# A minibinder for a BlaI/MecI/CopY family regulator

The binder covers a patch of the target made of a largely polar helical face, a glycine-rich loop and the strand that follows it. The target is a BlaI/MecI/CopY family transcriptional regulator from a Candidatus Bathyarchaeota archaeon, possibly one domain of the full protein. All structures and binding effects described here are computed, not measured.

Target sequence: MTLIFNPEKVGLSKVFKDYQAEAVKFVWEIGDRGTISREVWATVNERLVGKTISRASIINFLNAMVNEGVLDYNEETGKGGYHRVYRPKLDESSFKRHVAQVMVSSLMKDYPEETMEVIRSLQ

Starting binder: SSRFEGMSRREKVLALMKEDYGDDFEEIFGAAAAGKESEVSAAREEEFDNVYSNYASRLDRIEAQ

A model of the two together, with the target as the first chain:
């Protein structure tokens, strides 16, 4: 999954929909203990206002964040086979740095001179 | 090829889904995947079709490499 940046939004909403922000915040709250998709799904739906989100959307997001290197997982044996236990690979501070790296690297690739001019002007 | 030997396209797509979903796959999609429409809500069936389509695209990219 490619991060989509929304410059007009604040905080985690710059890169996450409401349900995604709640999901990643919950995984950060749990920390290295880890959590499963059902728990994330239940917690997110408890915290969302005026809407709900499907289990598949939660699982897709968690796995996209594993592919992005934001989360990690291990597998545990369950009744119907194996399930993933998700945990942070990046803490919130490292995630914010990751977002900045992705965006600046993208701009440096296509607009290197202009991006450097802007960065220098902010100092 | 050897990973999917003897599998239909549908079987390959379901295998990719099961890898990512684990045992949640049966709880969420088991009836839809088995074609038991009388046991599945329209919303759950639409969700399965959407996810299936995404994994079908992933399979196509894998087999094109």
């Amino acid at each position: 999954m490619t991060l989509i940046f929304n410059p007009e939004k604040v905080g985690l909403s710059k890169v996450f929909k409401d349900y995604q922000a709640e999901a990643v915040k919950f995984v950060w709250e749990i920390g290295d203990r880890g959590t499963i998709s059902r728990e994330v799904w239940a917690t997110v739906n408890e915290r969302l206002v005026g809407k709900t989100i499907s289990r598949a959307s939660i699982i897709n997001f968690l796995n996209a964040m594993v592919n992005e290197g934001v989360l990690d997982y291990n597998e545990e044996t369950g009744k119907g086979g194996y399930h993933r236990v998700y945990r942070p690979k990046l803490d919130e501070s490292s995630f914010k740095r990751h977002v900045a790296q992705v965006m600046v690297s993208s701009l440096m690739k296509d607009y290197p001179e202009e991006t450097m001019e802007v960065i220098r002007s902010l100092q | 090829s050897s990973r999917f030997e003897g599998m239909s396209r549908r079987e390959k797509v379901l295998a990719l889904m099961k890898e990512d979903y684990g045992d949640d796959f049966e709880e969420i999609f088991g009836a839809a995947a088995a074609g038991k429409e009388s046991e599945v809500s329209a919303a759950r069936e639409e969700e399965f079709d959407n996810v299936y389509s995404n994994y079908a695209s992933r399979l196509d990219r894998i087999e094109a490499q």

The binder's first helix places Asp20 by target Asn63 and Arg84, and Tyr21 by target Ala56, Ile59 and Asn60. On its second helix, Asp23 lies along target Gly80 to His83, while Asp24, Glu27 and Ile28 surround target Arg55. On the third, Glu47 reaches target Ser54 and Ala56.

Mutations always refer to the binder. Each variant is made from and compared with the baseline, the best design up to that point.

## p.Asp23Ser + p.Glu27Met

Carrying p.Asp23Ser + p.Glu27Met, the modelled complex appears less stable than the baseline. Asp23 hydrogen-bonds to target His83, and Glu27 forms a salt bridge with target Arg55. The replacements remove both charges, and the variant has no reliable placement on the target. Either loss could be responsible.

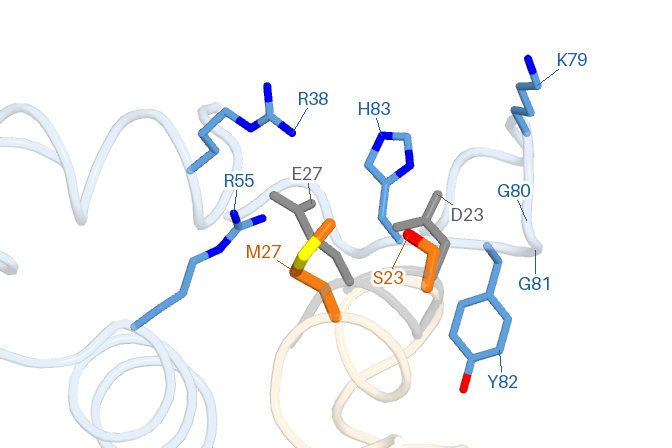
Close-up of p.Asp23Ser + p.Glu27Met near target Arg55 and Gly80 to His83, with old side chains gray, new ones orange and target residues blue. The close-ups each come from a single predicted structure, whose polar contacts are dashed; the text follows the consensus of the predictions, so the two can differ.

## p.Asp20Phe + p.Tyr21Leu

The predicted effect of p.Asp20Phe + p.Tyr21Leu on binding is unfavorable. Phenylalanine cannot reproduce Asp20's salt bridge with target Arg84, nor leucine Tyr21's hydrogen bond to target Asn60. The binding mode becomes uncertain, perhaps because two hydrophobic groups now face polar partners.

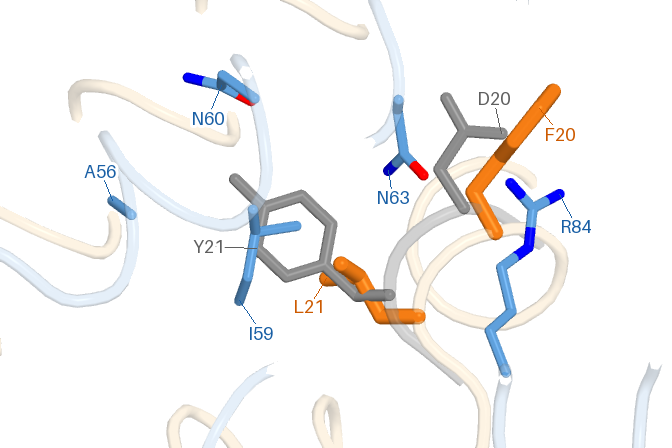
p.Asp20Phe + p.Tyr21Leu beside target Ile59, Asn60, Asn63 and Arg84.

## p.Tyr21Phe + p.Ile28Tyr

Predicted affinity decreases following p.Tyr21Phe + p.Ile28Tyr. Position 21 loses the hydroxyl that can bond to target Asn60, while a bulky ring replaces the isoleucine resting against target Arg55. No dependable arrangement emerges to distinguish a lost bond from crowding.

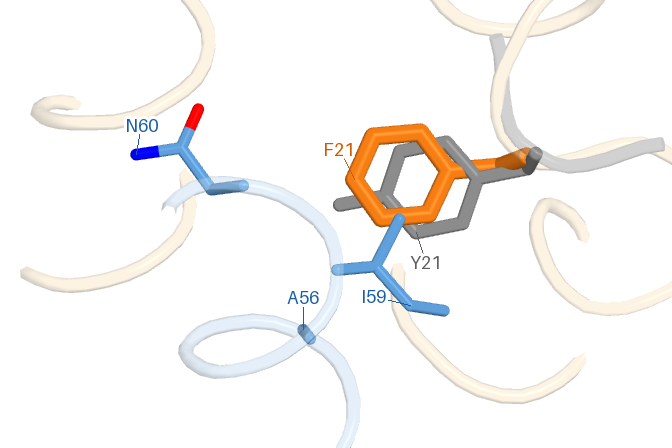
p.Tyr21Phe with target Ala56, Ile59 and Asn60.

## p.Glu5Ala + p.Asp24Ala

Probably, p.Glu5Ala + p.Asp24Ala leaves the binder holding the target more tightly in the model, and it becomes the baseline. Loop position 5 has no persistent target contact either way. Asp24 hydrogen-bonds to target Ser37, pairs with Arg55 and lies against Ile59, whereas alanine only grazes the last two.

Binder Phe29 now settles against target Ala56, and Glu27 pairs with both target Arg38 and Arg55. Shedding a carboxylate next to hydrophobic Ile59 may save more in desolvation than its bonds are worth, although Ala5 could also contribute.

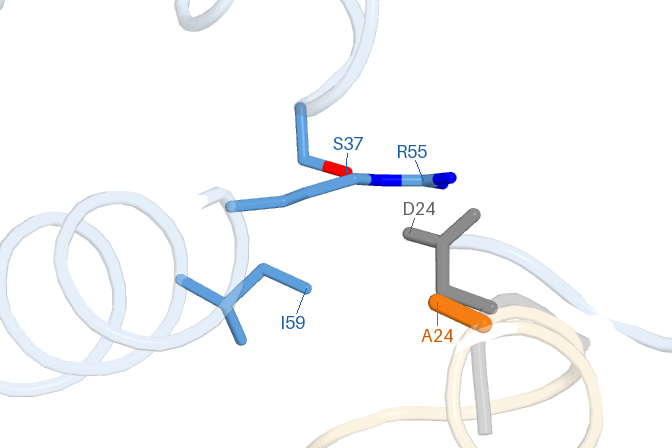
p.Asp24Ala with target Ser37, Arg55 and Ile59.

## p.Asp20Tyr + p.Glu27Gln

With p.Asp20Tyr + p.Glu27Gln, the computed complex appears far less stable and has no well-defined geometry. The two acids serve target Arg84, Arg38 and Arg55. Glutamine keeps nearly the shape of glutamate, but neither replacement is charged, which suggests a need for charge pairing at one or both sites.

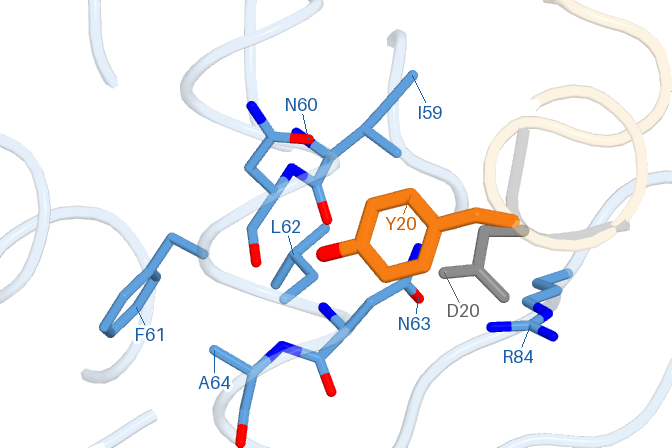
p.Asp20Tyr overlaid on the baseline pose, near target Asn60, Asn63 and Arg84.

## p.Ala24Asp + p.Lys36Glu + p.Arg58Lys

For predicted binding, p.Ala24Asp + p.Lys36Glu + p.Arg58Lys is unfavorable. Asp24 recovers its contacts with target Ser37, Arg55 and Ile59, but binder Phe29 leaves target Ala56. Positions 36 and 58 make no lasting target contact, so Asp24 is the likeliest cause. An added salt bridge need not be a net gain.

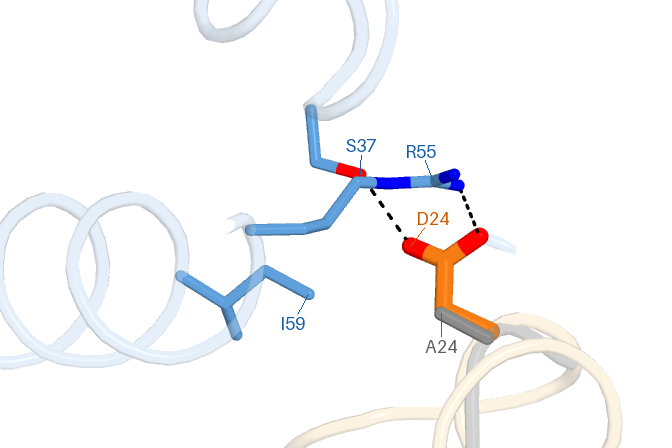
p.Ala24Asp with target Ser37, Arg55 and Ile59.

## p.Glu27Arg + p.Phe29Tyr

Computed affinity falls sharply following p.Glu27Arg + p.Phe29Tyr, and the binder cannot be placed with confidence. Arg27 would put a positive charge where glutamate pairs with target Arg38 and Arg55. Repulsion is a plausible explanation, though the hydroxyl added to the ring on target Ala56 may also matter.

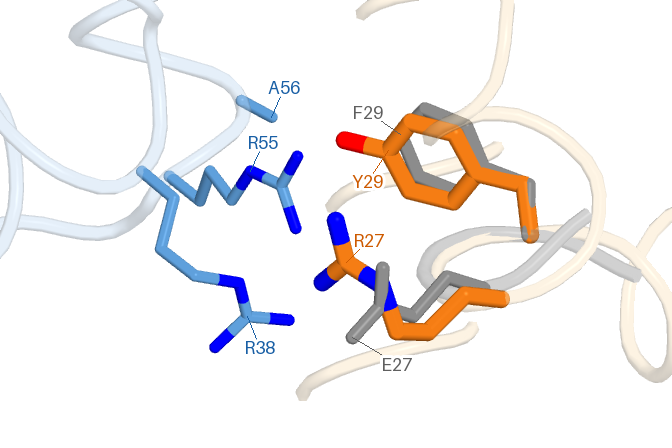
p.Glu27Arg + p.Phe29Tyr overlaid on the baseline pose, with target Arg38, Arg55 and Ala56.

## p.Asp20Ser + p.Glu27Asn

p.Asp20Ser + p.Glu27Asn is expected to leave the binder attached much less tightly. Both replacements are small and polar, yet no convincing complex forms. Hydrogen-bonding groups alone seem unable to replace the pair of acids facing target Arg84, Arg38 and Arg55.

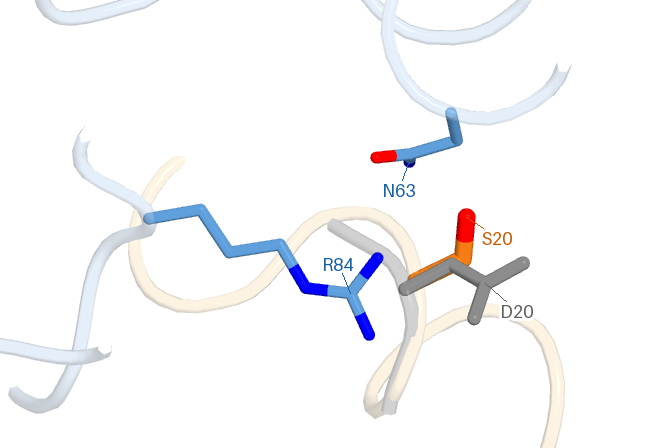
p.Asp20Ser overlaid on the baseline pose, with target Asn63 and Arg84.

## p.Glu47Asp + p.Val51Thr

Carrying p.Glu47Asp + p.Val51Thr, the modelled complex appears more stable, and both mutations enter the baseline. The shorter acid keeps the hydrogen bond to target Ser54 and the contact with Ala56. Val51 only brushes target Asn60, while similarly sized threonine hydrogen-bonds to it. Binder Asp20 also gains packing against target Arg84. The new hydroxyl is an attractive explanation, but its effect is not separated from that of Asp47.

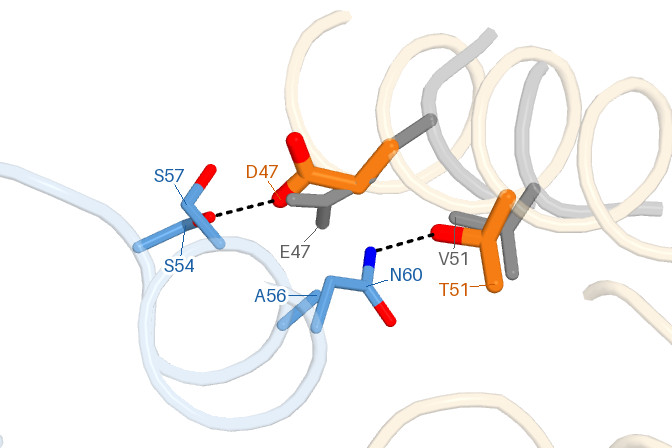
p.Glu47Asp + p.Val51Thr with target Ser54, Ala56, Ser57 and Asn60.

## p.Lys18Arg + p.Glu45Arg + p.Arg58Lys

The computed effect of p.Lys18Arg + p.Glu45Arg + p.Arg58Lys is favorable, and all three are carried forward. Position 18 keeps its backbone hydrogen bond to target Tyr82, and positions 45 and 58 on the third helix still have no regular target partner. The contacts do not explain this gain.

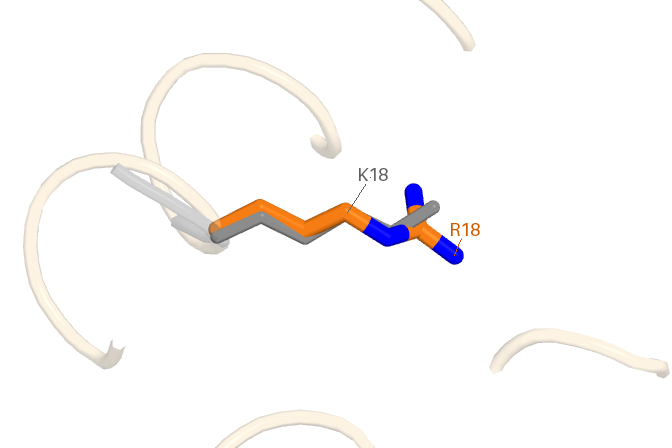
p.Lys18Arg, with no target residue near enough to draw.

## p.Gly22Gln + p.Glu27Tyr

Predicted affinity drops steeply following p.Gly22Gln + p.Glu27Tyr. Gly22, in the loop between the first two helices, hardly meets target Tyr82. Glutamine there hydrogen-bonds to target Glu75 and the Arg84 backbone, and lies against Glu75, Tyr82 and His83. However, Tyr27 gives up both salt bridges and only skims target Arg55, and binder Asp23 loses its bond to target His83. These losses apparently outweigh the new contacts.

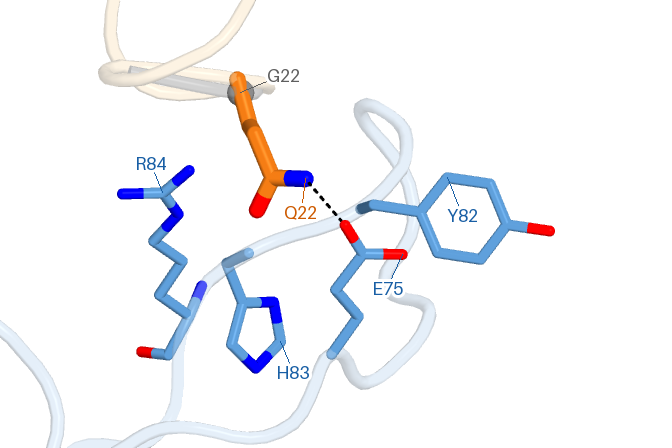
p.Gly22Gln with target Glu75, Tyr82, His83 and Arg84.

## p.Ala24Ile + p.Asp47His

In the model, p.Ala24Ile + p.Asp47His probably leaves the binder holding on far less tightly, with no settled position. Isoleucine may crowd target Arg55 and Ile59, while histidine puts a ring in place of the compact acid bonded to target Ser54. Either could disrupt the fit.

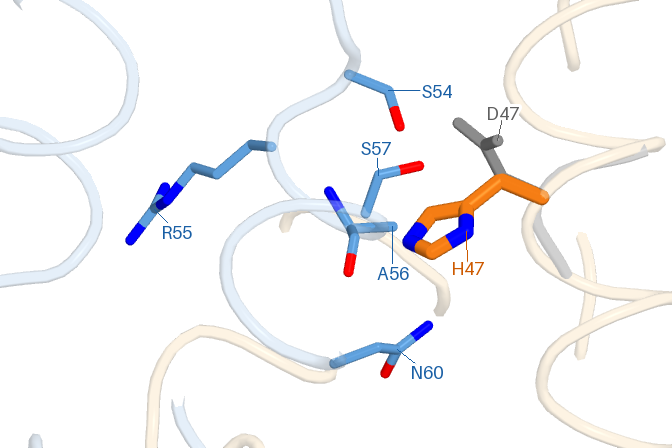
p.Asp47His overlaid on the baseline pose, near target Ser54, Ala56 and Asn60.

## p.Tyr21Phe + p.Ala24Glu

With p.Tyr21Phe + p.Ala24Glu, the predicted complex appears less stable. Phe21 stays against target Ile59 but loses tyrosine's hydrogen bonds to Asn60 and the Ala56 backbone. Glu24 engages target Ser37, Arg55 and Ile59 as aspartate does, while binder Asp23 loses its hold on target His83. Again, an acid at 24 comes with a lost contact elsewhere.

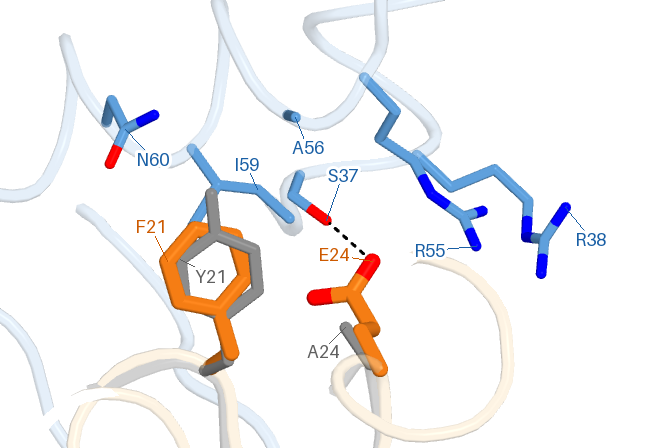
p.Tyr21Phe + p.Ala24Glu with target Ser37, Arg55, Ala56, Ile59 and Asn60.

## p.Arg18Trp + p.Gly22Trp + p.Ala24Gln

The modelled effect of p.Arg18Trp + p.Gly22Trp + p.Ala24Gln is strongly unfavorable, and no trustworthy binding mode remains. Two tryptophans arrive at positions bordering target Tyr82, and a longer side chain faces target Arg55 and Ile59. Crowding or the loss of glycine's backbone freedom could explain the result.

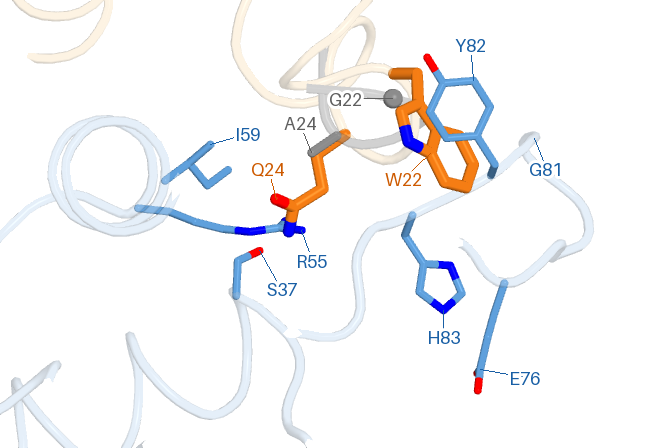
p.Gly22Trp + p.Ala24Gln overlaid on the baseline pose, near target Arg55, Ile59, Tyr82 and His83.

## p.Arg18Gln + p.Tyr21Phe

Predicted affinity is roughly maintained following p.Arg18Gln + p.Tyr21Phe, and the baseline stands. Position 18 loses its backbone bond to target Tyr82. Phe21 lacks tyrosine's hydrogen bonds but lies against target Ile59 and Asn60, and binder Ile28 gains contact with target Ala56. Packing may compensate for the missing hydroxyl, which shifts suspicion toward Tyr28 and Glu24 in the earlier Phe21 variants.

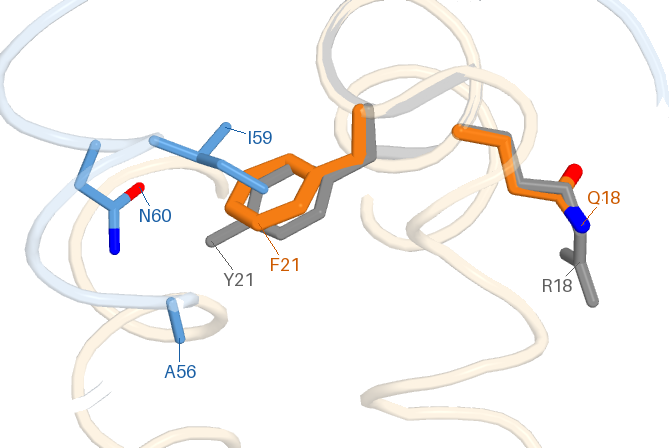
p.Arg18Gln + p.Tyr21Phe, with target Ala56, Ile59 and Asn60 drawn.

## p.Tyr21Ala + p.Asp23Asn + p.Phe29Ile

p.Tyr21Ala + p.Asp23Asn + p.Phe29Ile is expected to leave the binder gripping the target much less tightly. It removes the rings that cover target Ile59 and Ala56 and neutralizes the acid beside His83. The binder's placement becomes unreliable, and the three losses cannot be weighed separately.

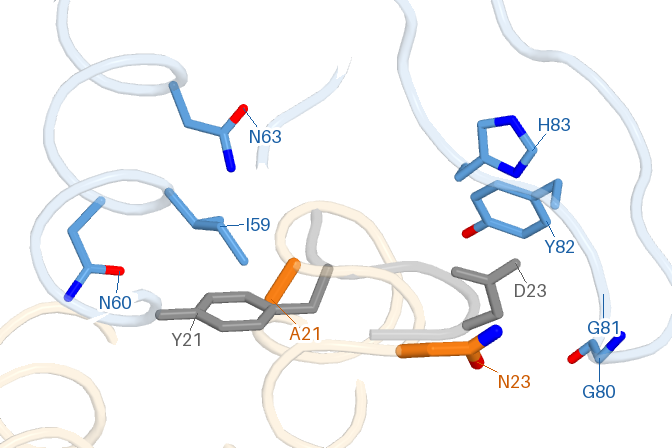
p.Tyr21Ala + p.Asp23Asn overlaid on the baseline pose, with target Ile59, Asn60 and Gly80 to His83.

## p.Glu19His + p.Tyr21Phe

Carrying p.Glu19His + p.Tyr21Phe, the computed complex appears about as stable as the baseline, which is retained. Position 19 bonds to target Tyr82 through its backbone, and histidine preserves this. Phe21 again rests on target Ile59 and Asn60, with binder Ile28 reaching target Ala56. The ring at 21 seems to matter more than its hydroxyl.

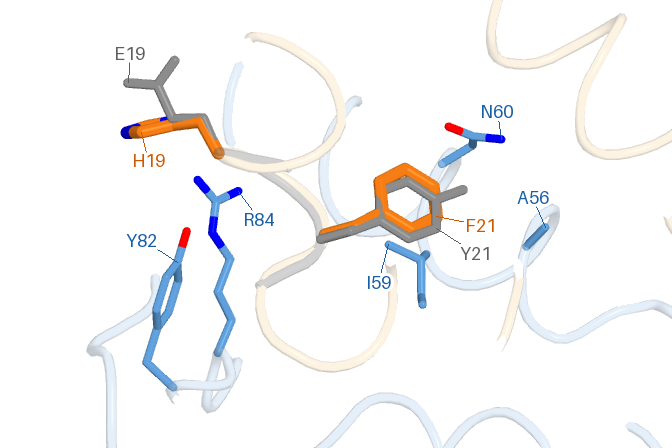
p.Glu19His + p.Tyr21Phe with target Ala56, Ile59, Asn60, Tyr82 and Arg84.

## p.Asp23Ser + p.Ala24Asp + p.Asp47Glu

For predicted binding, p.Asp23Ser + p.Ala24Asp + p.Asp47Glu is highly unfavorable. Ser23 keeps the backbone bond to target Tyr82 and the contacts with Gly80 and Gly81, but loses the bond to His83 and the packing on Tyr82 and His83. Asp24 again engages target Ser37, Arg55 and Ile59, and Glu47 retains Ser54 and Ala56. The weakened attachment at 23 may compound the return of an acid at 24.

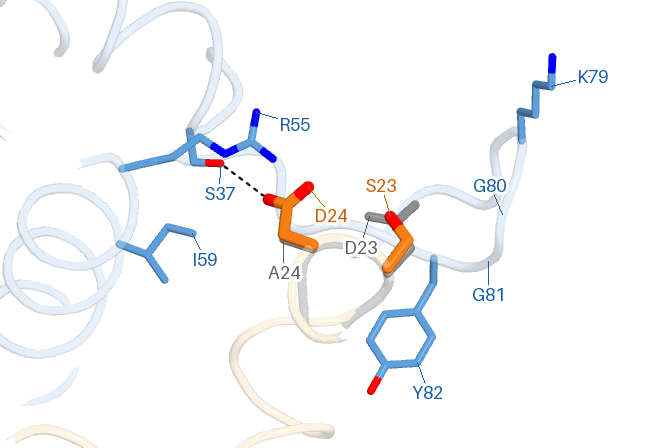
p.Asp23Ser + p.Ala24Asp with target Ser37, Arg55, Ile59 and Lys79 to Tyr82.

## The resulting design

The best design carries p.Glu5Ala + p.Lys18Arg + p.Asp24Ala + p.Glu45Arg + p.Glu47Asp + p.Val51Thr + p.Arg58Lys. Its interface is confidently modelled, and it is predicted to bind far better than the starting binder.

Final binder: SSRFAGMSRREKVLALMREDYGDAFEEIFGAAAAGKESEVSAARREDFDNTYSNYASKLDRIEAQ

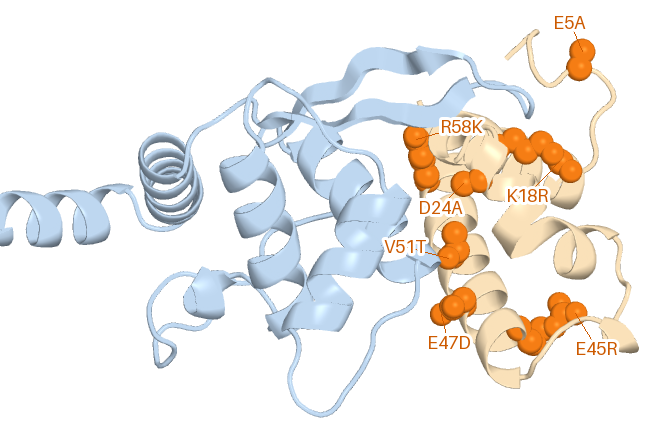
The whole final complex, with the target pale blue, the binder pale orange and side chains that differ from the start as orange spheres.

## What this target wants from a binder

The predictions favor three acids on the binder: Asp20 facing target Arg84, Asp23 along target Gly80 to His83, and Glu27 between target Arg38 and Arg55. Every variant replacing one of them fares worse, although each also carries another mutation.

They also favor an aromatic ring at binder position 21 over target Ile59, either tyrosine or phenylalanine, with binder Ile28 against target Arg55 and Phe29 against target Ala56. On the third helix, the preferred pair is short and polar: Asp47 for target Ser54 and Thr51 for target Asn60. Binder positions 18 and 19 meet target Tyr82 through their backbones and tolerate some side-chain variation.

Position 24 fares best as alanine, even though an acid there forms a salt bridge. The modelled results argue against enlarging it, against neutralizing or reversing the three anchoring charges, and against adding bulk at 22, 28 or 47 at the expense of existing contacts.